The target is a HEPN domain protein from Pseudanabaena: MTDIQKFIALANEEIETAELLVKAGRYRLYLSRSYYAMYYMSQALLLSEDFEASTHRGLFKLLGLHFVKTGKISNDLAKSLASAYDDQQMSDYNIRFEPTKEEALEAIFEAQKFIEFIYPMLDD

The starting binder is a 90-residue minibinder: MIEEIFRIVRKYADRIEQLDPDDPELLELRRALNILIQIARMGLFGDEEFFTPEEYAEVERLLDRDDREALIALARVALRAVRRNARRLR

In silico complex, binder last:
């Protein structure tokens, strides 16, 4: 299994976990899982062109330079990733953050769109 | 989303000292700042950098802190960048 395939598998696992968390009413945990699914697909995409990022800051910068600025990823998808990261930060570090079911479902929709867009861009 | 982020920063960033720590507007500003920084990192504001190199260095240093003084400084850097880039992008 290539490292790209390993990132894809991790992204799929995060989406499966997120779907279970929504069914269980665990919306905080779901938002964190949703971002990590997008994060792993982003890592797969970067690696497909021999880029590597070890931090979230580095990942955003490389995606911007090589995929957003070149038009390979739309501005809307890039904004979805930025919003998902903020949701994950709120979920993990703000004890008063209580996302609604509607907010969680919107986040899963955006994460699925992101993943479905990137998946055909990969060599497998 | 970007227009809304700019509106929030313009509206609240220079009033942050008057906002109650529990004010929902303060949380709205914090979230807008977070998203703005990631969007700037990805270069969504065109060929020119949204923050100057000096501003990027200051933003990265301030992001390592979680105190009120750091938040006020971050909001002011963001407001300067928003005002500069709004004029330029016209």
């Amino acid at each position: 299994m290539t490292d790209i395939q390993k990132f894809i598998a991790l992204a799929n696992e995060e989406i499966e976990t997120a779907e279970l968390l929504v069914k269980a009413g665990r919306y905080r945990l779901y938002l964190s899982r949703s971002y990590y699914a997008m994060y792993y697909m982003s890592q797969a995409l970067l690696l497909s062109e021999d880029f590597e990022a070890s931090t979230h800051r580095g990942l955003f910068k490389l995606l911007g330079l090589h995929f957003v600025k070149t038009g390979k990823i739309s501005n809307d998808l890039a904004k979805s990733l930025a919003s998902a990261y903020d949701d994950q930060q709120m979920s993990d570090y703000n004890i008063r953050f209580e996302p609604t079911k509607e907010e969680a479902l919107e986040a899963i929709f955006e994460a699925q769109k992101f993943i479905e867009f990137i998946y055909p861009m990969l060599d497998d | 989303m970007i227009e809304e982020i700019f509106r929030i920063v313009r509206k609240y960033a220079d009033r942050i000292e008057q906002l109650d720590p529990d004010d929902p507007e303060l949380l709205e500003l914090r979230r807008a700042l977070n998203i703005l920084i990631q969007i700037a990192r990805m270069g969504l504001f065109g060929d020119e950098e949204f923050f100057t190199p000096e501003e990027y260095a200051e933003v990265e240093r301030l992001l390592d802190r979680d105190d009120r003084e750091a938040l006020i400084a971050l909001a002011r850097v963001a407001l300067r960048a928003v005002r500069r880039n709004a004029r330029r992008l016209r």

The site is mostly helical. On the target, basic R57 and K61 lie beside F60, the small A78 and A82 sit near K79, and acidic D86 and D87 lead toward M90. The binder covers this surface mainly with helix 2 and the loop after it, while helix 3 reaches the target's R57. All structures and binding changes here are computed, not measured in the lab. Substitutions are always in the binder, and each mutant is compared with the baseline, the best design so far.

When introduced together, D to N at position 22, R to L at 31 and L to F at 63 are predicted to impair binding severely. The mutant cannot be placed reliably on the target. In the baseline, D22 pairs with the target's R96, and R31 in helix 2 with its D86 and D87, so losing these charges is a plausible cause.

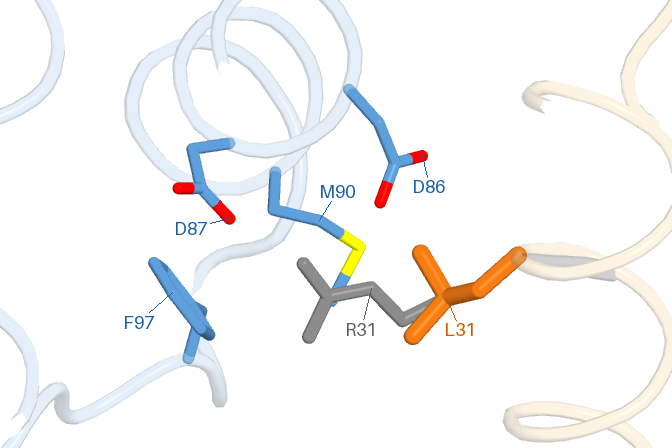
R to L at 31, overlaid on the baseline pose near target D86, D87 and M90, with the old side chain gray, the new one orange and target residues blue. These views use one predicted model apiece and draw its polar contacts as dashes; the discussion ignores those that don't recur across predictions.

When you put in R to F at position 41 and L to K at 44, predicted affinity falls. F41 removes a positive charge beside the target's R57 but loses touch with its F60. In the loop, L44 lies against target V68, N75, A78 and K79, whereas K44 reaches only K69, perhaps because a charged tip suits that partly nonpolar patch poorly.

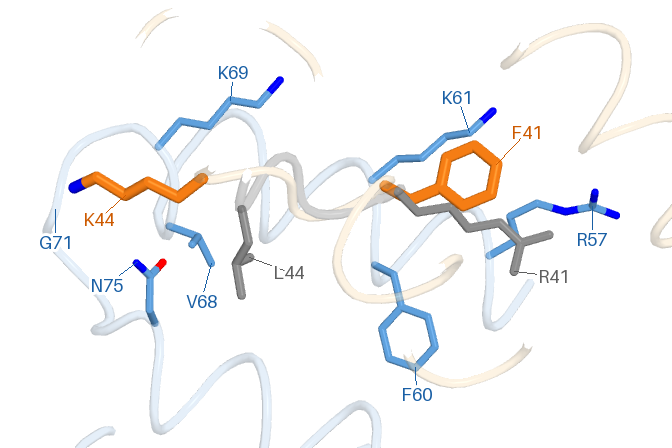
L to K at 44 and R to F at 41, with target R57, F60, K61, V68 and K69.

M to I at position 1 with L to K at 44 disfavors binding in the prediction. No dependable pose emerges. Both original residues touch the target's K79, but suspicion falls on K44, which this mutant shares with the previous one.

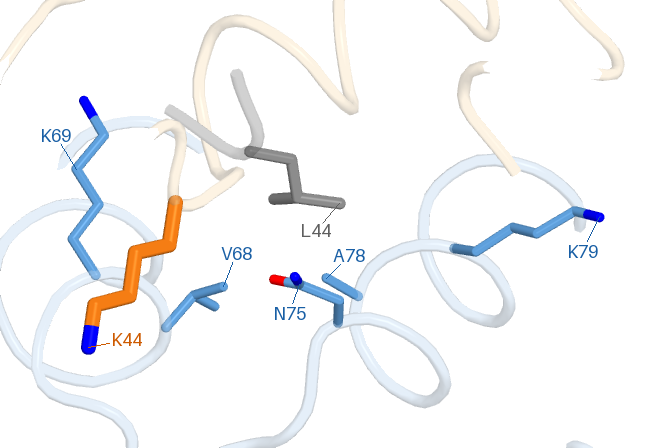
L to K at 44, with target V68, N75, A78 and K79.

Checked in silico, I to R at position 2 with I to A at 35 looks like a major downgrade. The pose is again uncertain. Arginine could bring like charge toward the target's K79, and alanine shortens the helix 2 side chain resting on its D86.

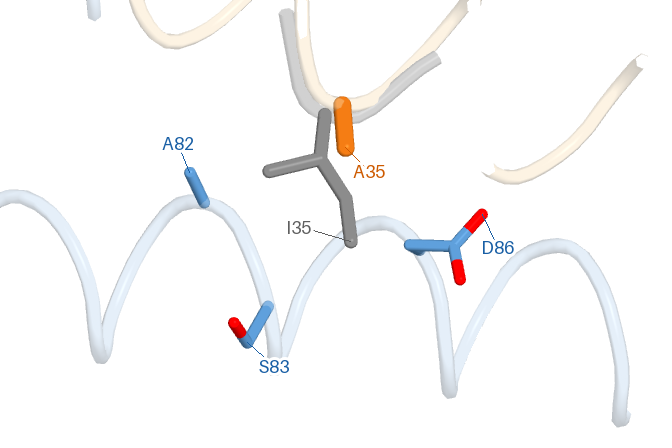
I to A at 35, overlaid on the baseline pose beside target A82, S83 and D86.

Introducing I to Y at position 39 and Y to E at 56 improves predicted binding. In helix 2, I39 only grazes the target's K79 and A82, while the larger tyrosine settles against both. In helix 3, Y56 has no lasting contact, while glutamate forms a salt bridge with target K61. These gains appear to outweigh contacts lost by the binder's M1, I2 and L44, and the mutant becomes the baseline.

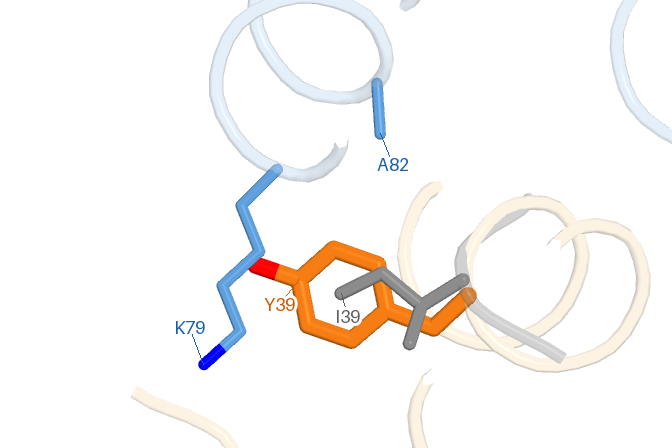
I to Y at 39, with target K79 and A82.

With E to R at position 56 and E to Y at 60, predicted affinity drops. R56 gives up the bridge to the target's K61, and Y60 still touches its R57 but cannot pair with the charge. This basic patch seems to prefer acidic partners.

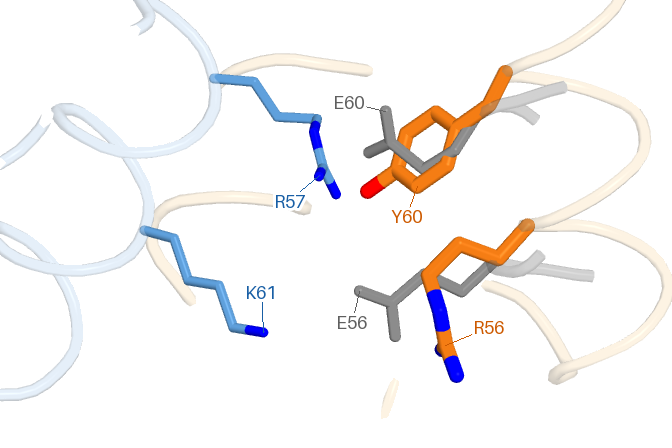
E to Y at 60 and E to R at 56, with target R57 and K61.

Q to I at position 38 with L to F at 44 strongly disfavors modelled binding. I38 keeps glutamine's contacts with target F60, A82 and Y85, and F44 adds target V68 and K79. Meanwhile the binder's R41 slips off F60 and its M42 off G64, but the contacts hardly explain so large a loss.

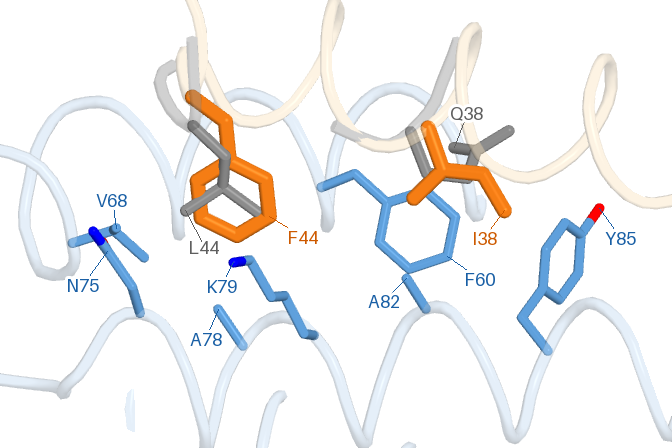
L to F at 44 and Q to I at 38, with target F60, V68, A78, A82 and Y85.

In silico, I to V at position 16 with R to D at 41 looks like an upgrade. Position 16 stays out of the interface, so the charge reversal in helix 2 is the likelier cause. R41 holds a positive charge close to the target's R57, whereas D41 forms a salt bridge with it and still touches target F60 and K61. The binder's E56 now pairs with R57 too. Both substitutions join the baseline.

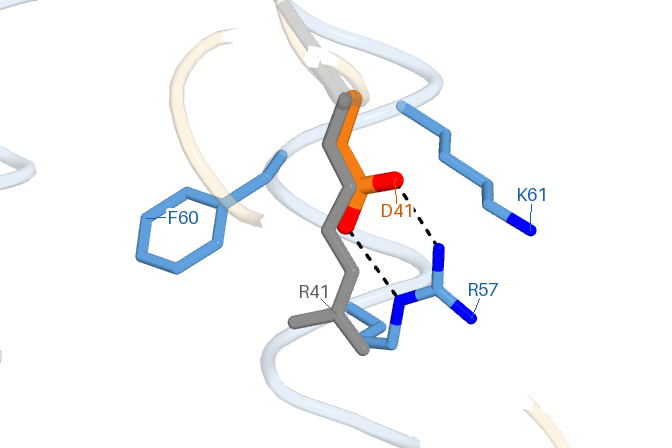
R to D at 41, with target R57, F60 and K61.

Introduced together, D to E at position 41 and V to W at 59 sharply impair predicted binding. The longer E41 keeps the bridge to the target's R57 but loses its F60. In helix 3, W59 presses on R57, which valine only brushes. Either extra length or extra bulk may disturb the fit.

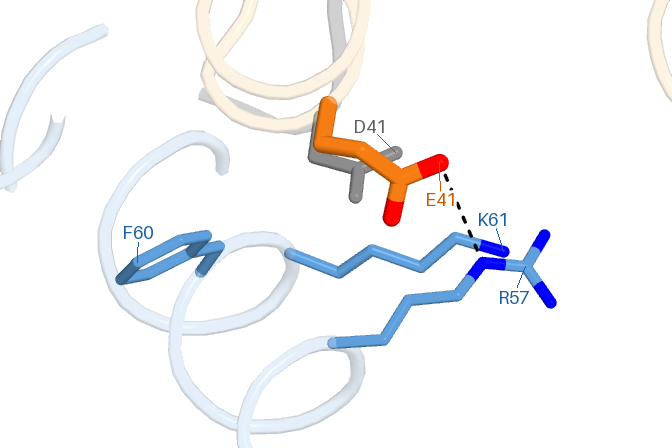
D to E at 41, with target R57, F60 and K61.

When you put in R to V at position 10, L to I at 27 and Q to A at 38, predicted affinity rises. Position 10 makes no stable contact, and I27 loosens against the target's M90. A38 keeps target F60 and A82 while giving up Y85, and the binder's N34 now nestles against target D86. A small residue at 38 may let helix 2 seat better, although its effect is not isolated. All three are carried forward.

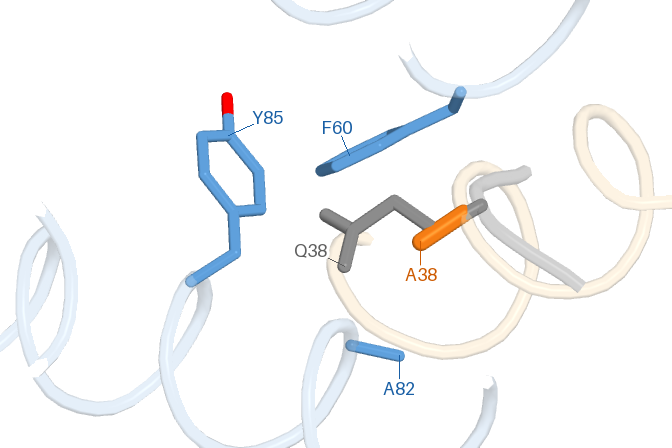
Q to A at 38, with target F60, A82 and Y85.

The combination of Y to L at position 39, D to E at 41 and E to Q at 60 is predicted to disfavor binding. L39 preserves tyrosine's contacts, but the binder's positions 41, 56 and 60 all lose their salt bridges to the target's R57. E41 also misses target F60 again, suggesting that side-chain length matters as well as charge.

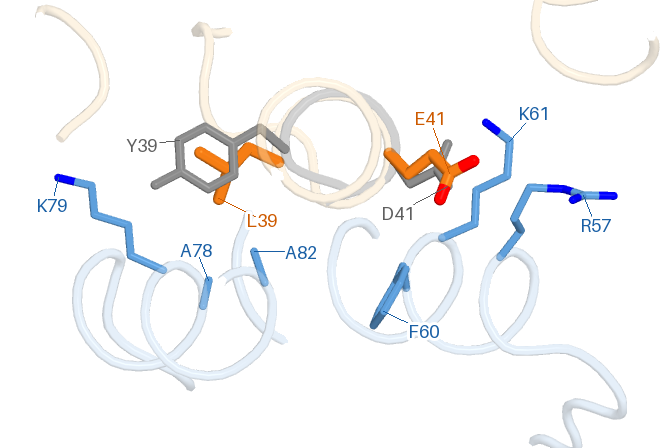
D to E at 41 and Y to L at 39, with target R57, F60, K79 and A82.

Checked computationally, I to L at position 35 with M to P at 42 looks like a steep downgrade. The mutant has no trustworthy pose. M42 spans the target's F60, A78 and A82, and proline would both remove that nonpolar reach and strain helix 2.

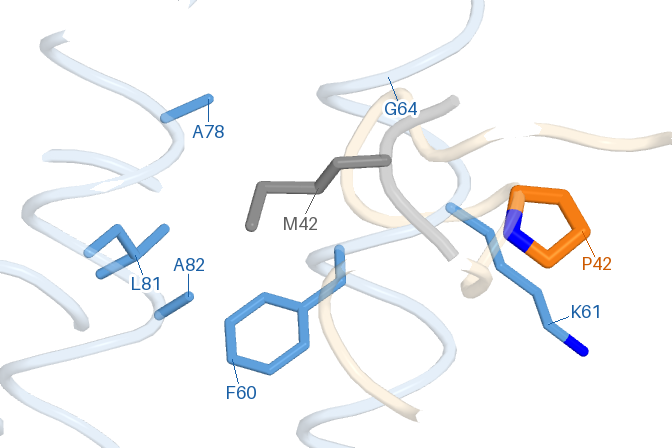
M to P at 42, overlaid on the baseline pose near target F60, A78 and A82.

When introduced, I to Y at position 27, A to Q at 38 and D to F at 41 greatly impair computed binding. Y27 gains a firmer contact with the target's M90, while Q38 trades target A82 for Y85. F41 cannot form a salt bridge to the target's R57, and the binder's E56 and E60 lose theirs, which its D64 apparently cannot make up for by pairing there.

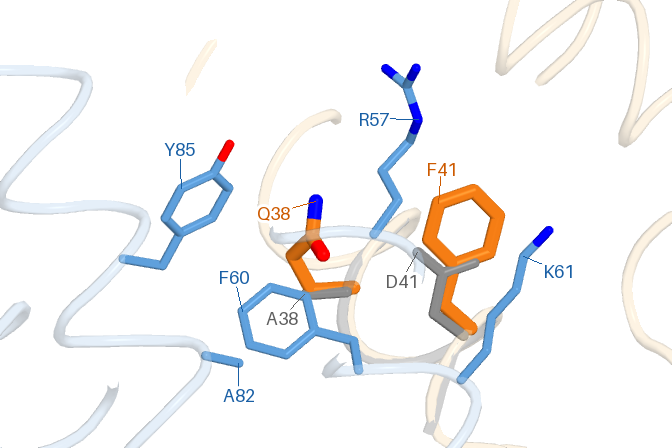
D to F at 41 and A to Q at 38, with target R57, F60, A82 and Y85.

Put in I to L at position 35 and Y to Q at 39, and predicted affinity roughly holds. L35 adds the target's A82 to its contact with D86, while Q39 largely withdraws from target K79 and A82. The effects may cancel, and the baseline stays. Since leucine is tolerated here, proline probably caused the earlier loss.

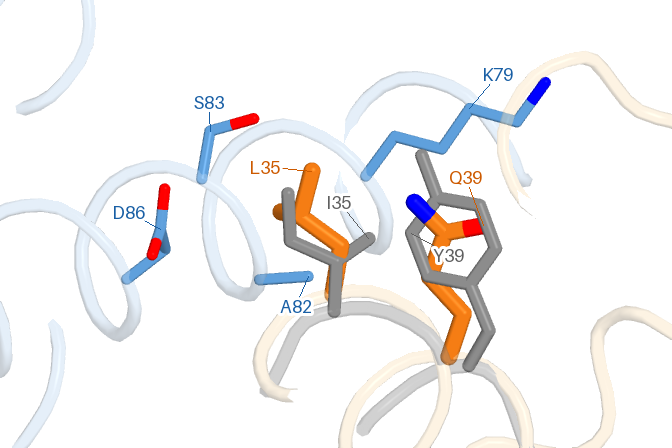
I to L at 35 and Y to Q at 39, with target K79, A82 and D86.

D to F at position 41, A to D at 57 and E to R at 60 together disfavor predicted binding. The binder's position 57 stays clear of the target. F41 covers target R57, F60 and K61 without pairing charges, and R60 brings like charge to R57, a likely cost despite a backbone hydrogen bond.

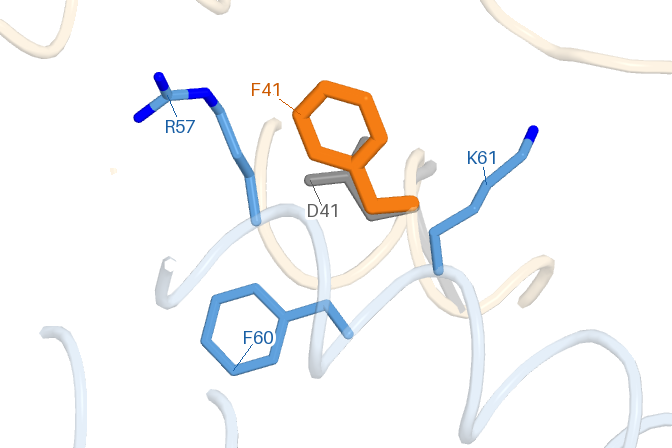
D to F at 41, with target R57, F60 and K61.

In silico, N to A at position 34 with L to Y at 44 looks like a large downgrade. Alanine loses the hydrogen bond from helix 2 to the target's D86. Y44 keeps target N75 but leaves A78 and K79, so both substitutions plausibly contribute.

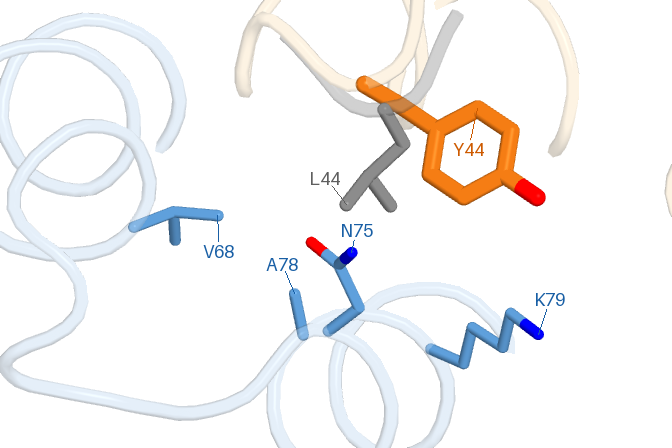
L to Y at 44, with target V68, N75, A78 and K79.

Introducing I to L at position 35, I to V at 37 and E to R at 56 impairs modelled binding. L35 again adds the target's A82, and V37 keeps isoleucine's contact with its R57. R56 forfeits the bridges to target R57 and K61, making it the likeliest cause.

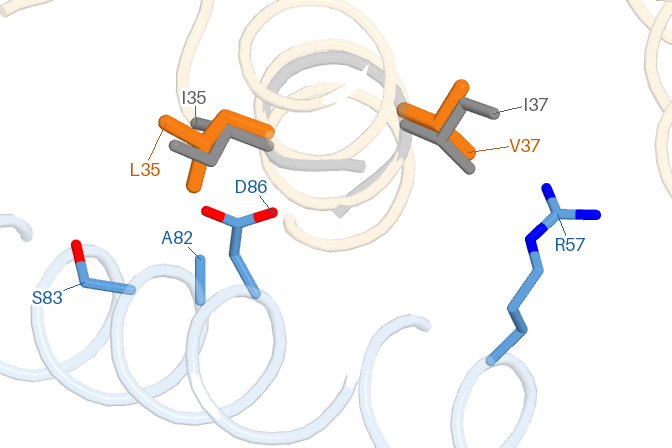
I to L at 35 and I to V at 37, with target R57, A82 and D86.

When you put in D to F at position 22, N to K at 34 and Y to N at 39, predicted affinity falls. F22 loses a faint contact with the target's R96. K34 hydrogen-bonds to target Q89 instead of D86, despite D86's opposite charge, and N39 leaves target K79 and scarcely reaches A82. Helix 2 seems less well anchored.

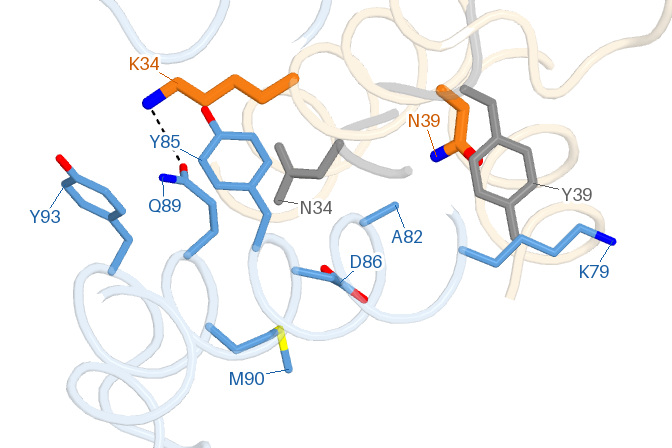
N to K at 34 and Y to N at 39, with target K79, A82, D86 and Q89.

The best design carries V10, V16, I27, A38, Y39, D41 and E56. It has a confidently modelled interface and is predicted to bind far better than the start.

Its sequence is: MIEEIFRIVVKYADRVEQLDPDDPELIELRRALNILIAYADMGLFGDEEFFTPEEEAEVERLLDRDDREALIALARVALRAVRRNARRLR

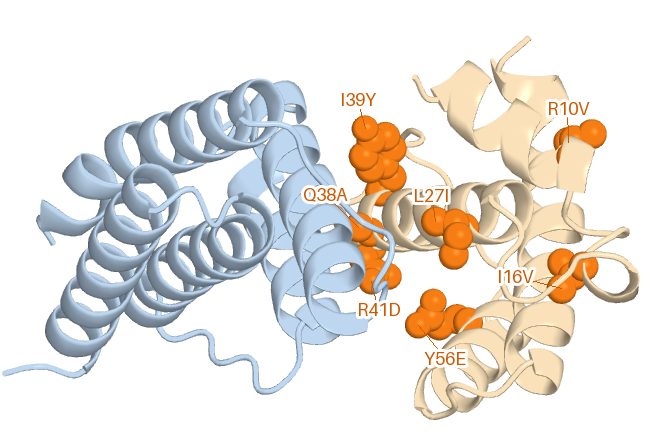
The final complex, with the target pale blue, the binder pale orange and the side chains that differ from the start as orange spheres.

The predictions favor acidic binder residues facing the target's R57 and K61: a short aspartate at 41 and glutamates at 56 and 60, with I37 and L63 alongside. Across the target's F60, A78, K79 and A82, they favor a small residue at 38, tyrosine at 39, methionine at 42 and leucine at 44. At the target's acidic D86 and D87, they favor keeping the binder's R31 for charge pairing, N34 for its hydrogen bond and isoleucine or leucine at 35. Although substitutions are only tested in groups, the predictions argue against positive charge at 41, 56 or 60, glutamate or phenylalanine in place of D41, proline at 42, and lysine or aromatic rings at 44.